# Fitting a nanobody to a bacterial CoA-binding protein

This site poses a problem of mixed chemistry. Its helices and loops place acidic and basic side chains beside aromatic and aliphatic ones, so a binder must cover greasy surface while accommodating charges of both signs.

The target, a bacterial CoA-binding protein or one domain of it, is: MIVLLPEGAARAADPVLEILKNNKVAVVGLSGKPWRASHEIAAYLKEHGYHTTGVNPNEKAVLGEKCYARLQDVPGPVEIVDIFRKAEDVPPVVDDAIAKGAKVIWMQLGIENRAAAEKALAAGMTVVMDACILVEHRKRLRELTSCA

The starting nanobody is: QVQLQESGGGLVQAGGSLRLSCAASGNTFYIIITGWYRQAPGKERELVASISVTGNTYYADSVKGRFTISRDNAKNTVYLQMNSLKPEDTAVYYCAAADASKDFTVRLSEDAVNYWGQGTQVTVSS

The predicted pose of the binder on its target:
Amino acid sequence: MIVLLPEGAARAADPVLEILKNNKVAVVGLSGKPWRASHEIAAYLKEHGYHTTGVNPNEKAVLGEKCYARLQDVPGPVEIVDIFRKAEDVPPVVDDAIAKGAKVIWMQLGIENRAAAEKALAAGMTVVMDACILVEHRKRLRELTSCA
Amino acid sequence: QVQLQESGGGLVQAGGSLRLSCAASGNTFYIIITGWYRQAPGKERELVASISVTGNTYYADSVKGRFTISRDNAKNTVYLQMNSLKPEDTAVYYCAAADASKDFTVRLSEDAVNYWGQGTQVTVSS
């Protein structure tokens, strides 16, 4: 897991815990196939009080909710952009996230793109790479549920 | 590393019940799918049932309606409740788990298994 904070960001003892307090998540590459990792992880986030929205041009609806072809099409604010794309396909998602005004880029396990991360950091975003958001949430479940 | 410890196997008469337990220890936060395989003498190992961390389940056709897989997240334990047992259910039952990956399935394929238990014998007499 790699966690990168933009310049001037406040230092927290656990920056991932602070990230996970944001509850508006766009899942880029959300699959309609229930056996896919992106589907299980989106289901997990929804079950734990996150407002999850799918972004995938190949999906009309997933988990009983509308999917959007592009991040810009998502109604309302997005705080975390959770990315299930090949590392080479991450940069355009970061461009869209900057335009959407998101706070966090989260590249899932096995996904790393340092050039895209540097661009997101330069735009004032926090970046997580090579981490499973479900795993990091489970590690912190007590802290996240004890704050009403 | 994750370690899986099975318990609850034994000898039971046909029509009886057993509950298998699989307790996970170590870095268990990475486990996404846990399930049970079984291997009868002279047969290939087969998936019996599996469960995801969100409660999605898979059952082999041969056990549907008789077996129930469940999960206790507080104990890091997965259970297999086996009812209406038949002699053909006689096998060594293995706990199996897959960790987080780019691609995984609730139907836990053998090549996706990252961790195996040592196995527990279930014998169903006629």

Residues are numbered sequentially along each chain, without an antibody numbering scheme. All structures and effects on binding here come from computer prediction, not from experiments. Each candidate edits the nanobody and is compared with the template, the best design so far.

## CDR1 and CDR3

Problem: What does F29W+Y30V do? In CDR1, F29 packs against target R138 and K139 and hydrogen-bonds to R138 through its backbone. Y30 lies against target V135 and K139, hydrogen-bonding to the latter.

Solution: Predicted binding is essentially unchanged, and the template stays. W29 keeps the backbone bond and K139 packing, while V30 only grazes V135. Binder F104 gains a backbone bond to target A37. The tyrosine's hydrogen bond seems dispensable.

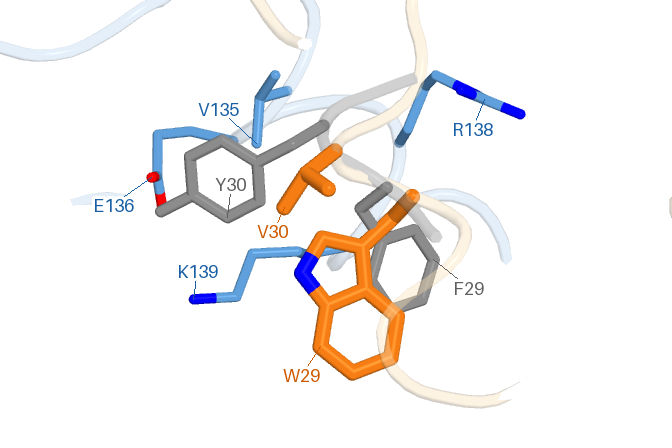
F29W+Y30V beside target V135, E136, R138 and K139, with old side chains gray, new ones orange and target residues blue. These views use one predicted model apiece and draw its polar contacts as dashes; the text goes by what most predictions agree on, which may be fewer bonds.

Problem: How does F29D+T105R fare? F29 covers target R138 and K139, and CDR3's T105 rests on target W35.

Solution: The predicted loss is large, with no reliable docking. Aspartate complements those basic residues in charge, but probably cannot cover their hydrocarbon stems as a ring does. R105 may also contribute.

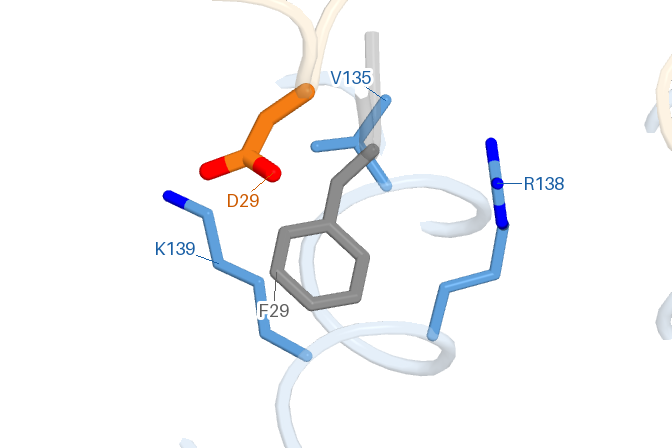
F29D beside target V135, R138 and K139.

Problem: What follows from S101G+A112R, both in CDR3? S101 brushes target A37 and L109, and A112 has no lasting target contact.

Solution: The pair is predicted to boost binding and becomes the template. G101 only skims A37, and R112 stays clear of the target. Binder F104 gains a backbone bond to target W35 and packing on I41, while binder A100 loses its packing on target C132 and binder D103 its salt bridge to target R36. Glycine's flexibility may let the loop resettle, though neither edit is tested alone.

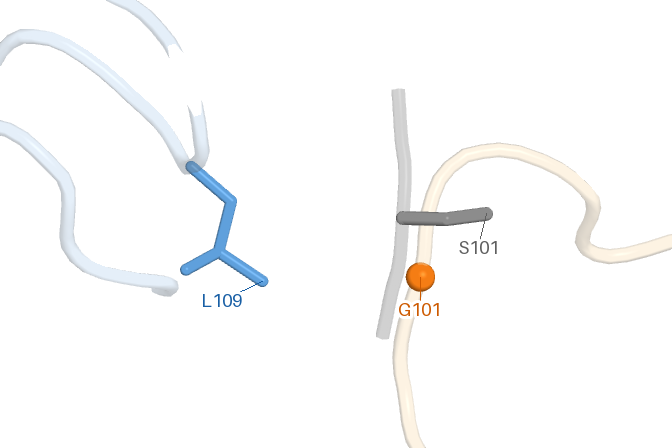
S101G beside target L109.

Problem: What about I33A+E110K, in CDR1 and CDR3? Neither old residue touches the target consistently.

Solution: This is predicted to diminish binding. The new residues make no stable contact either, yet binder F104 loses its bond to target W35 and packing on I41. Binder D103 regains its salt bridge, and binder V53 adds a backbone bond to target E40, without making up the difference. The effect is presumably indirect, perhaps through loop support.

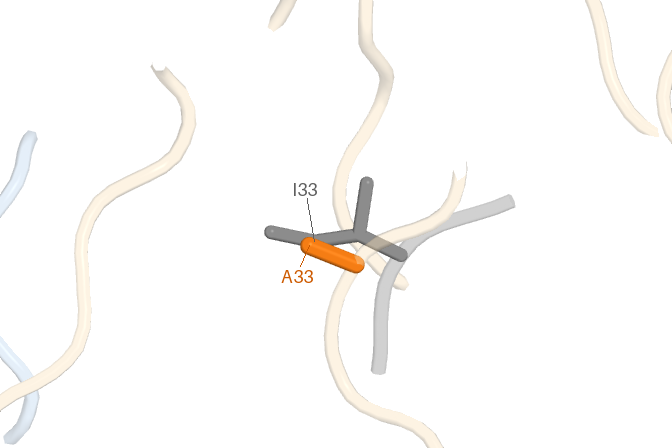
I33A, with no target residue near enough to draw.

Problem: How does S52R+F104I perform? CDR2's S52 lightly touches target E40. F104 packs against target A37, E40 and I41, and its backbone bonds to W35.

Solution: A large predicted loss follows, and the complex has no dependable arrangement. Branched isoleucine may fit poorly where the flat ring sits, or arginine may crowd position 52 despite the nearby acid.

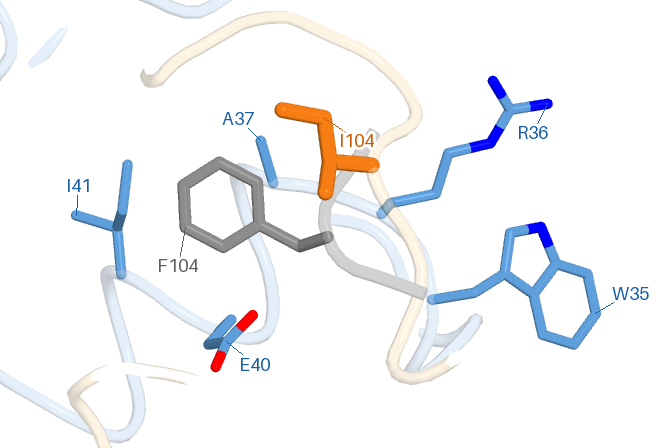
F104I beside target W35, R36, A37, E40 and I41.

Problem: What comes of F29Q+A100I? F29 lies across target R138 and K139, while A100 grazes target L109 and V135.

Solution: Binding is predicted to diminish sharply, leaving no trustworthy placement. Glutamine lacks the ring's broad face, which is a plausible cause, although added bulk at 100 could share the blame.

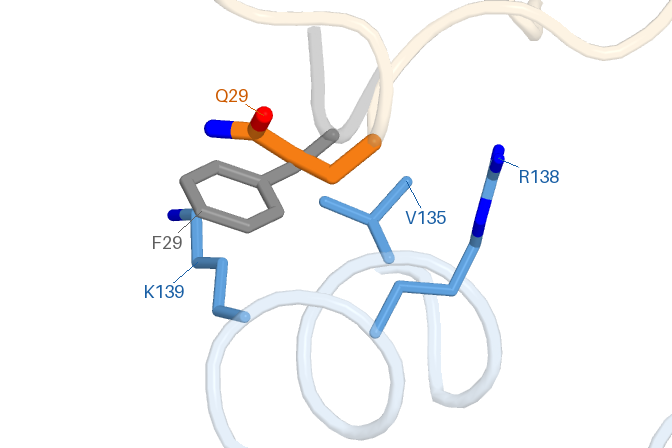
F29Q beside target V135, R138 and K139.

## CDR2 and the acidic helix

Problem: What happens with T54Y+T105N? T54 hydrogen-bonds to target E40 and packs against E40, A43 and Y44. T105 now only brushes target W35.

Solution: The result is a large predicted loss, without a credible docked structure. A rigid, uncharged ring may suit this acidic stretch poorly, but N105's part cannot be separated.

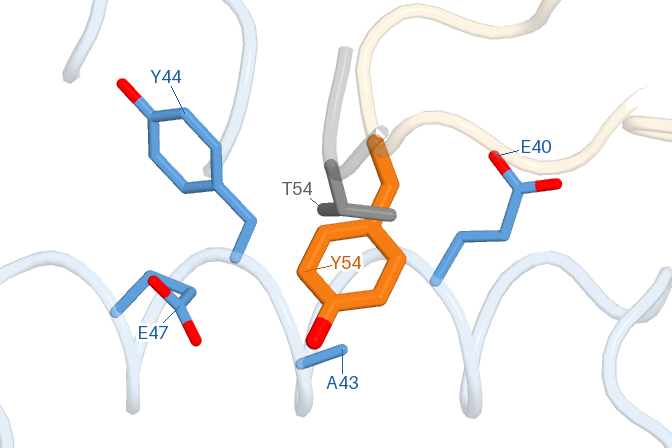
T54Y beside target E40, A43, Y44 and E47.

Problem: Where does V53I+T54R lead? V53 lightly touches target E40, Y44, E47, L134 and R138. T54 sits against target E40, A43 and Y44, hydrogen-bonding to E40.

Solution: It brings a predicted gain and becomes the template. I53 packs against L134 and R138. R54 retains threonine's packing and forms salt bridges with E40 and E47, although binder N56 loses its hydrogen bond to E40. Arginine's flexible stem probably lies along the helix while its charge reaches the acids. Isoleucine's extra carbon may help too.

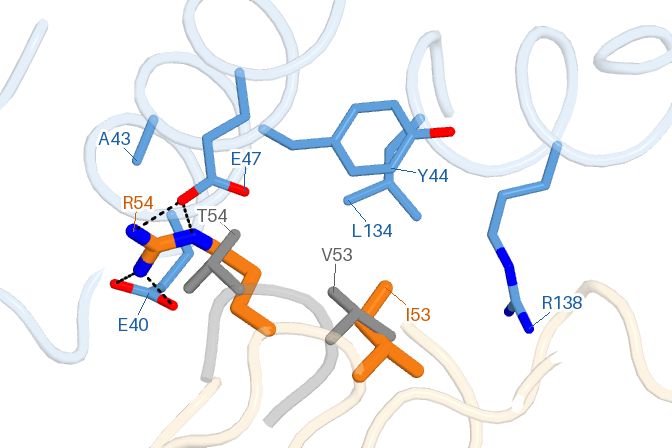
V53I+T54R beside target E40, A43, Y44, E47, L134 and R138.

## Packing across the loops

Problem: What is the effect of A100T+F104L? A100 skims target L109, C132 and V135. F104 covers target A37, E40 and I41, with its backbone bonded to W35.

Solution: Predicted binding suffers a large loss, and no convincing fit emerges. Leucine, like isoleucine, is greasy but not flat, suggesting that shape matters at 104. T100 remains another possible cause.

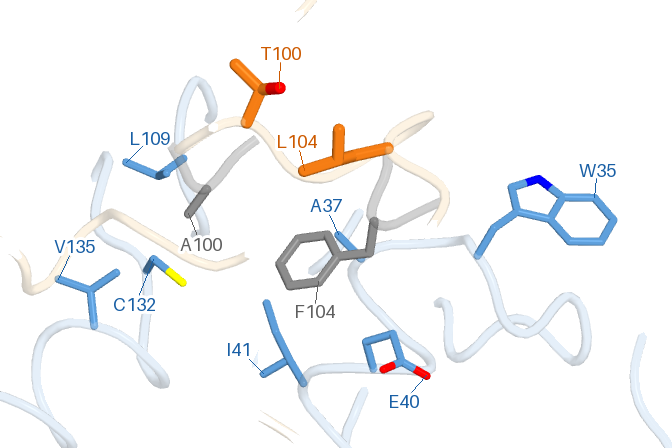
A100T+F104L laid onto the template's pose, beside target W35, A37, E40, I41, L109, C132 and V135.

Problem: What does Y30F+K102N change? Y30 now packs only against target V135, and K102 shares a backbone hydrogen bond with target A37.

Solution: Predicted binding holds steady, so the template is kept. F30 and N102 preserve those contacts, which apparently need neither the hydroxyl nor the positive charge.

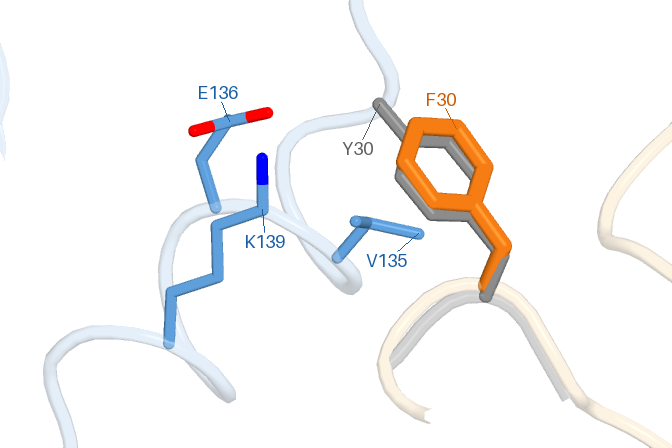
Y30F beside target V135, E136 and K139.

Problem: How does F29L+G101P turn out? F29 rests on target R138 and K139, and G101 just reaches target A37.

Solution: The pair is predicted to diminish binding greatly, with no reliable pose. Leucine may be too small a cover for the basic side chains, and proline may forbid the bend CDR3 needs.

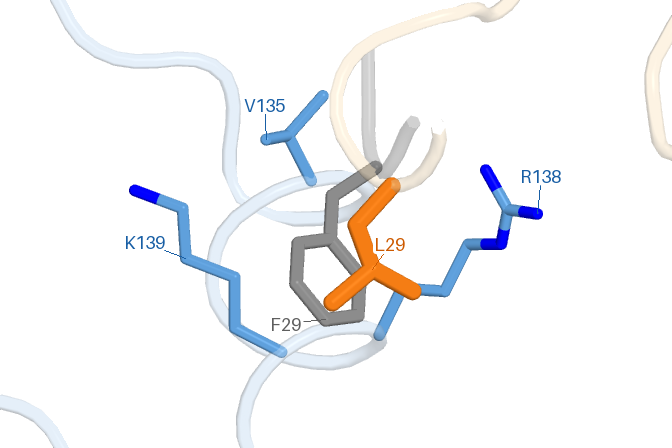
F29L beside target V135, R138 and K139.

Problem: What does I53T+D103N yield? I53 packs against target L134 and R138, while D103 grazes target W35.

Solution: It yields a large predicted loss and no settled docking. Threonine brings a hydroxyl to a greasy contact, which is probably costly. Removing D103's charge near target R36 might also matter.

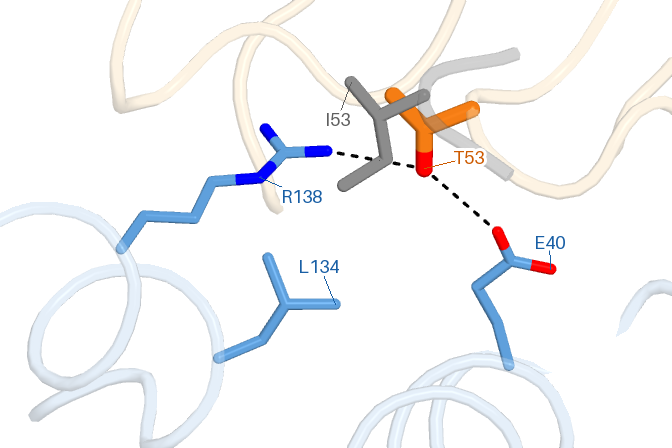
I53T beside target E40, L134 and R138.

Problem: What results from I33A+I53V? I33 has no persistent target contact, and I53 leans on target L134 and R138.

Solution: The predicted loss is large, and the placement becomes uncertain. Valine served in earlier templates, whereas both candidates carrying I33A lose ground. That casts suspicion on lost support at 33, perhaps compounded by thinner packing at 53.

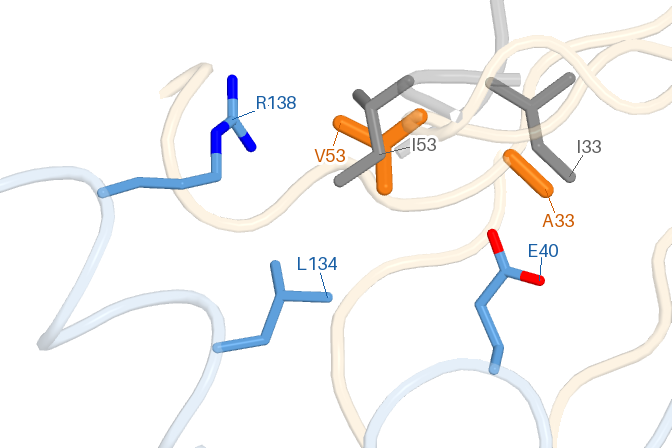
I33A+I53V, with target E40, L134 and R138.

Problem: How does F29Y+F104Y compare? F29 covers target R138 and K139, and F104 covers target A37, E40 and I41.

Solution: There is no clear predicted gain or loss, and the template stands. Y29 keeps its predecessor's contacts. Y104 keeps the backbone bond to target W35 and packing on A37 and E40, though not I41. Retaining the rings likely preserves the fit.

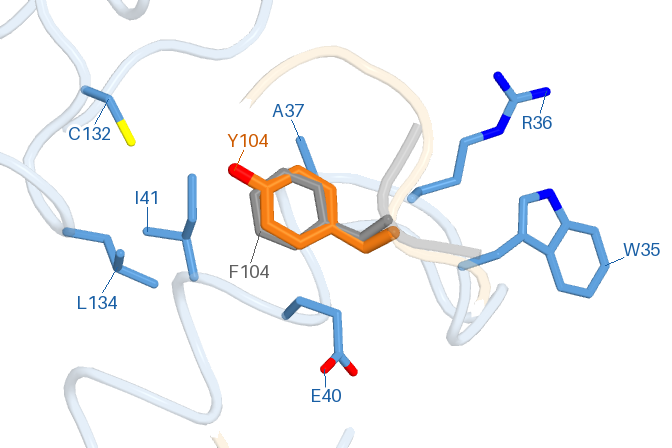
F104Y beside target W35, R36, A37, E40, I41, C132 and L134.

Problem: What does I53Y+A100I do? I53 sits against target L134 and R138, and A100 brushes target L109, C132 and V135.

Solution: It is predicted to diminish binding. Y53 trades L134 for target Y44 while keeping R138, and I100 packs against C132. Binder R54 loses Y44, binder F104 exchanges target I41 for W35, and framework R71 is no longer near the like-charged R138. The bulkier residues probably displace useful packing.

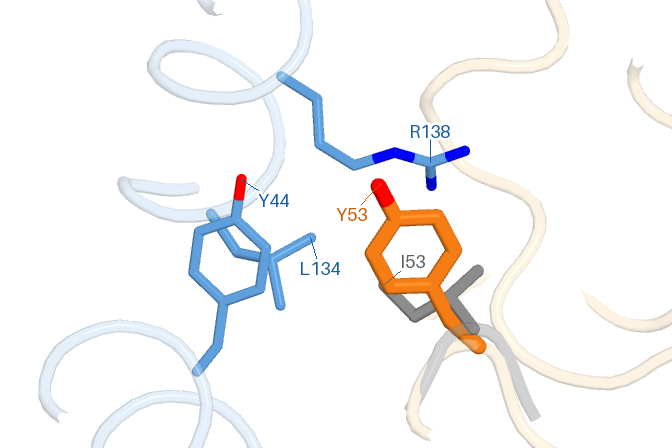
I53Y beside target Y44, L134 and R138.

## What the target wants

The best design carries V53I+T54R+S101G+A112R. It shows a large predicted gain over the start, with moderate confidence in the modelled interface.

Its sequence is: QVQLQESGGGLVQAGGSLRLSCAASGNTFYIIITGWYRQAPGKERELVASISIRGNTYYADSVKGRFTISRDNAKNTVYLQMNSLKPEDTAVYYCAAADAGKDFTVRLSEDRVNYWGQGTQVTVSS

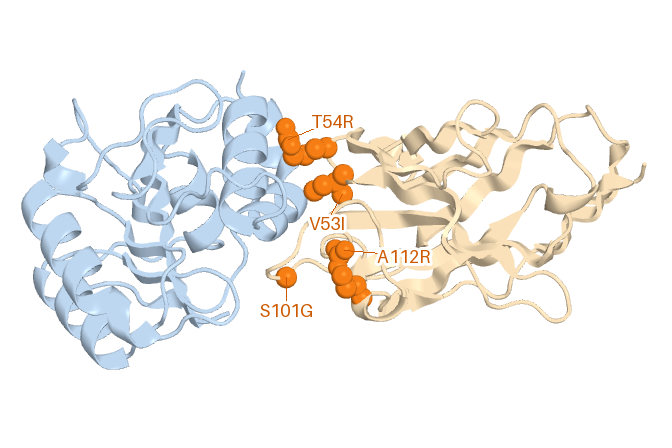
The final complex, with the target pale blue, the binder pale orange and side chains that differ from the start as orange spheres.

Because edits come in pairs, these preferences are inferences. The predictions favor aromatic rings at binder position 29, over target R138 and K139, and at 104, over target A37, E40 and I41. In CDR2 they favor isoleucine at 53, against target L134 and R138, beside arginine at 54, which pairs with target E40 and E47.

Backbone hydrogen bonds complete the interface, from binder 29 and 31 to target R138, binder 102 to target A37, and binder 104 to target W35. Glycine at 101 is favored together with arginine at 112, while the side chains at 30 and 102 appear tolerant.

The predictions argue against nonaromatic replacements at 29 or 104, threonine or tyrosine at 53, tyrosine at 54, extra bulk at 52 or 100, proline at 101, and trimming binder I33, even though it makes no steady contact with the target.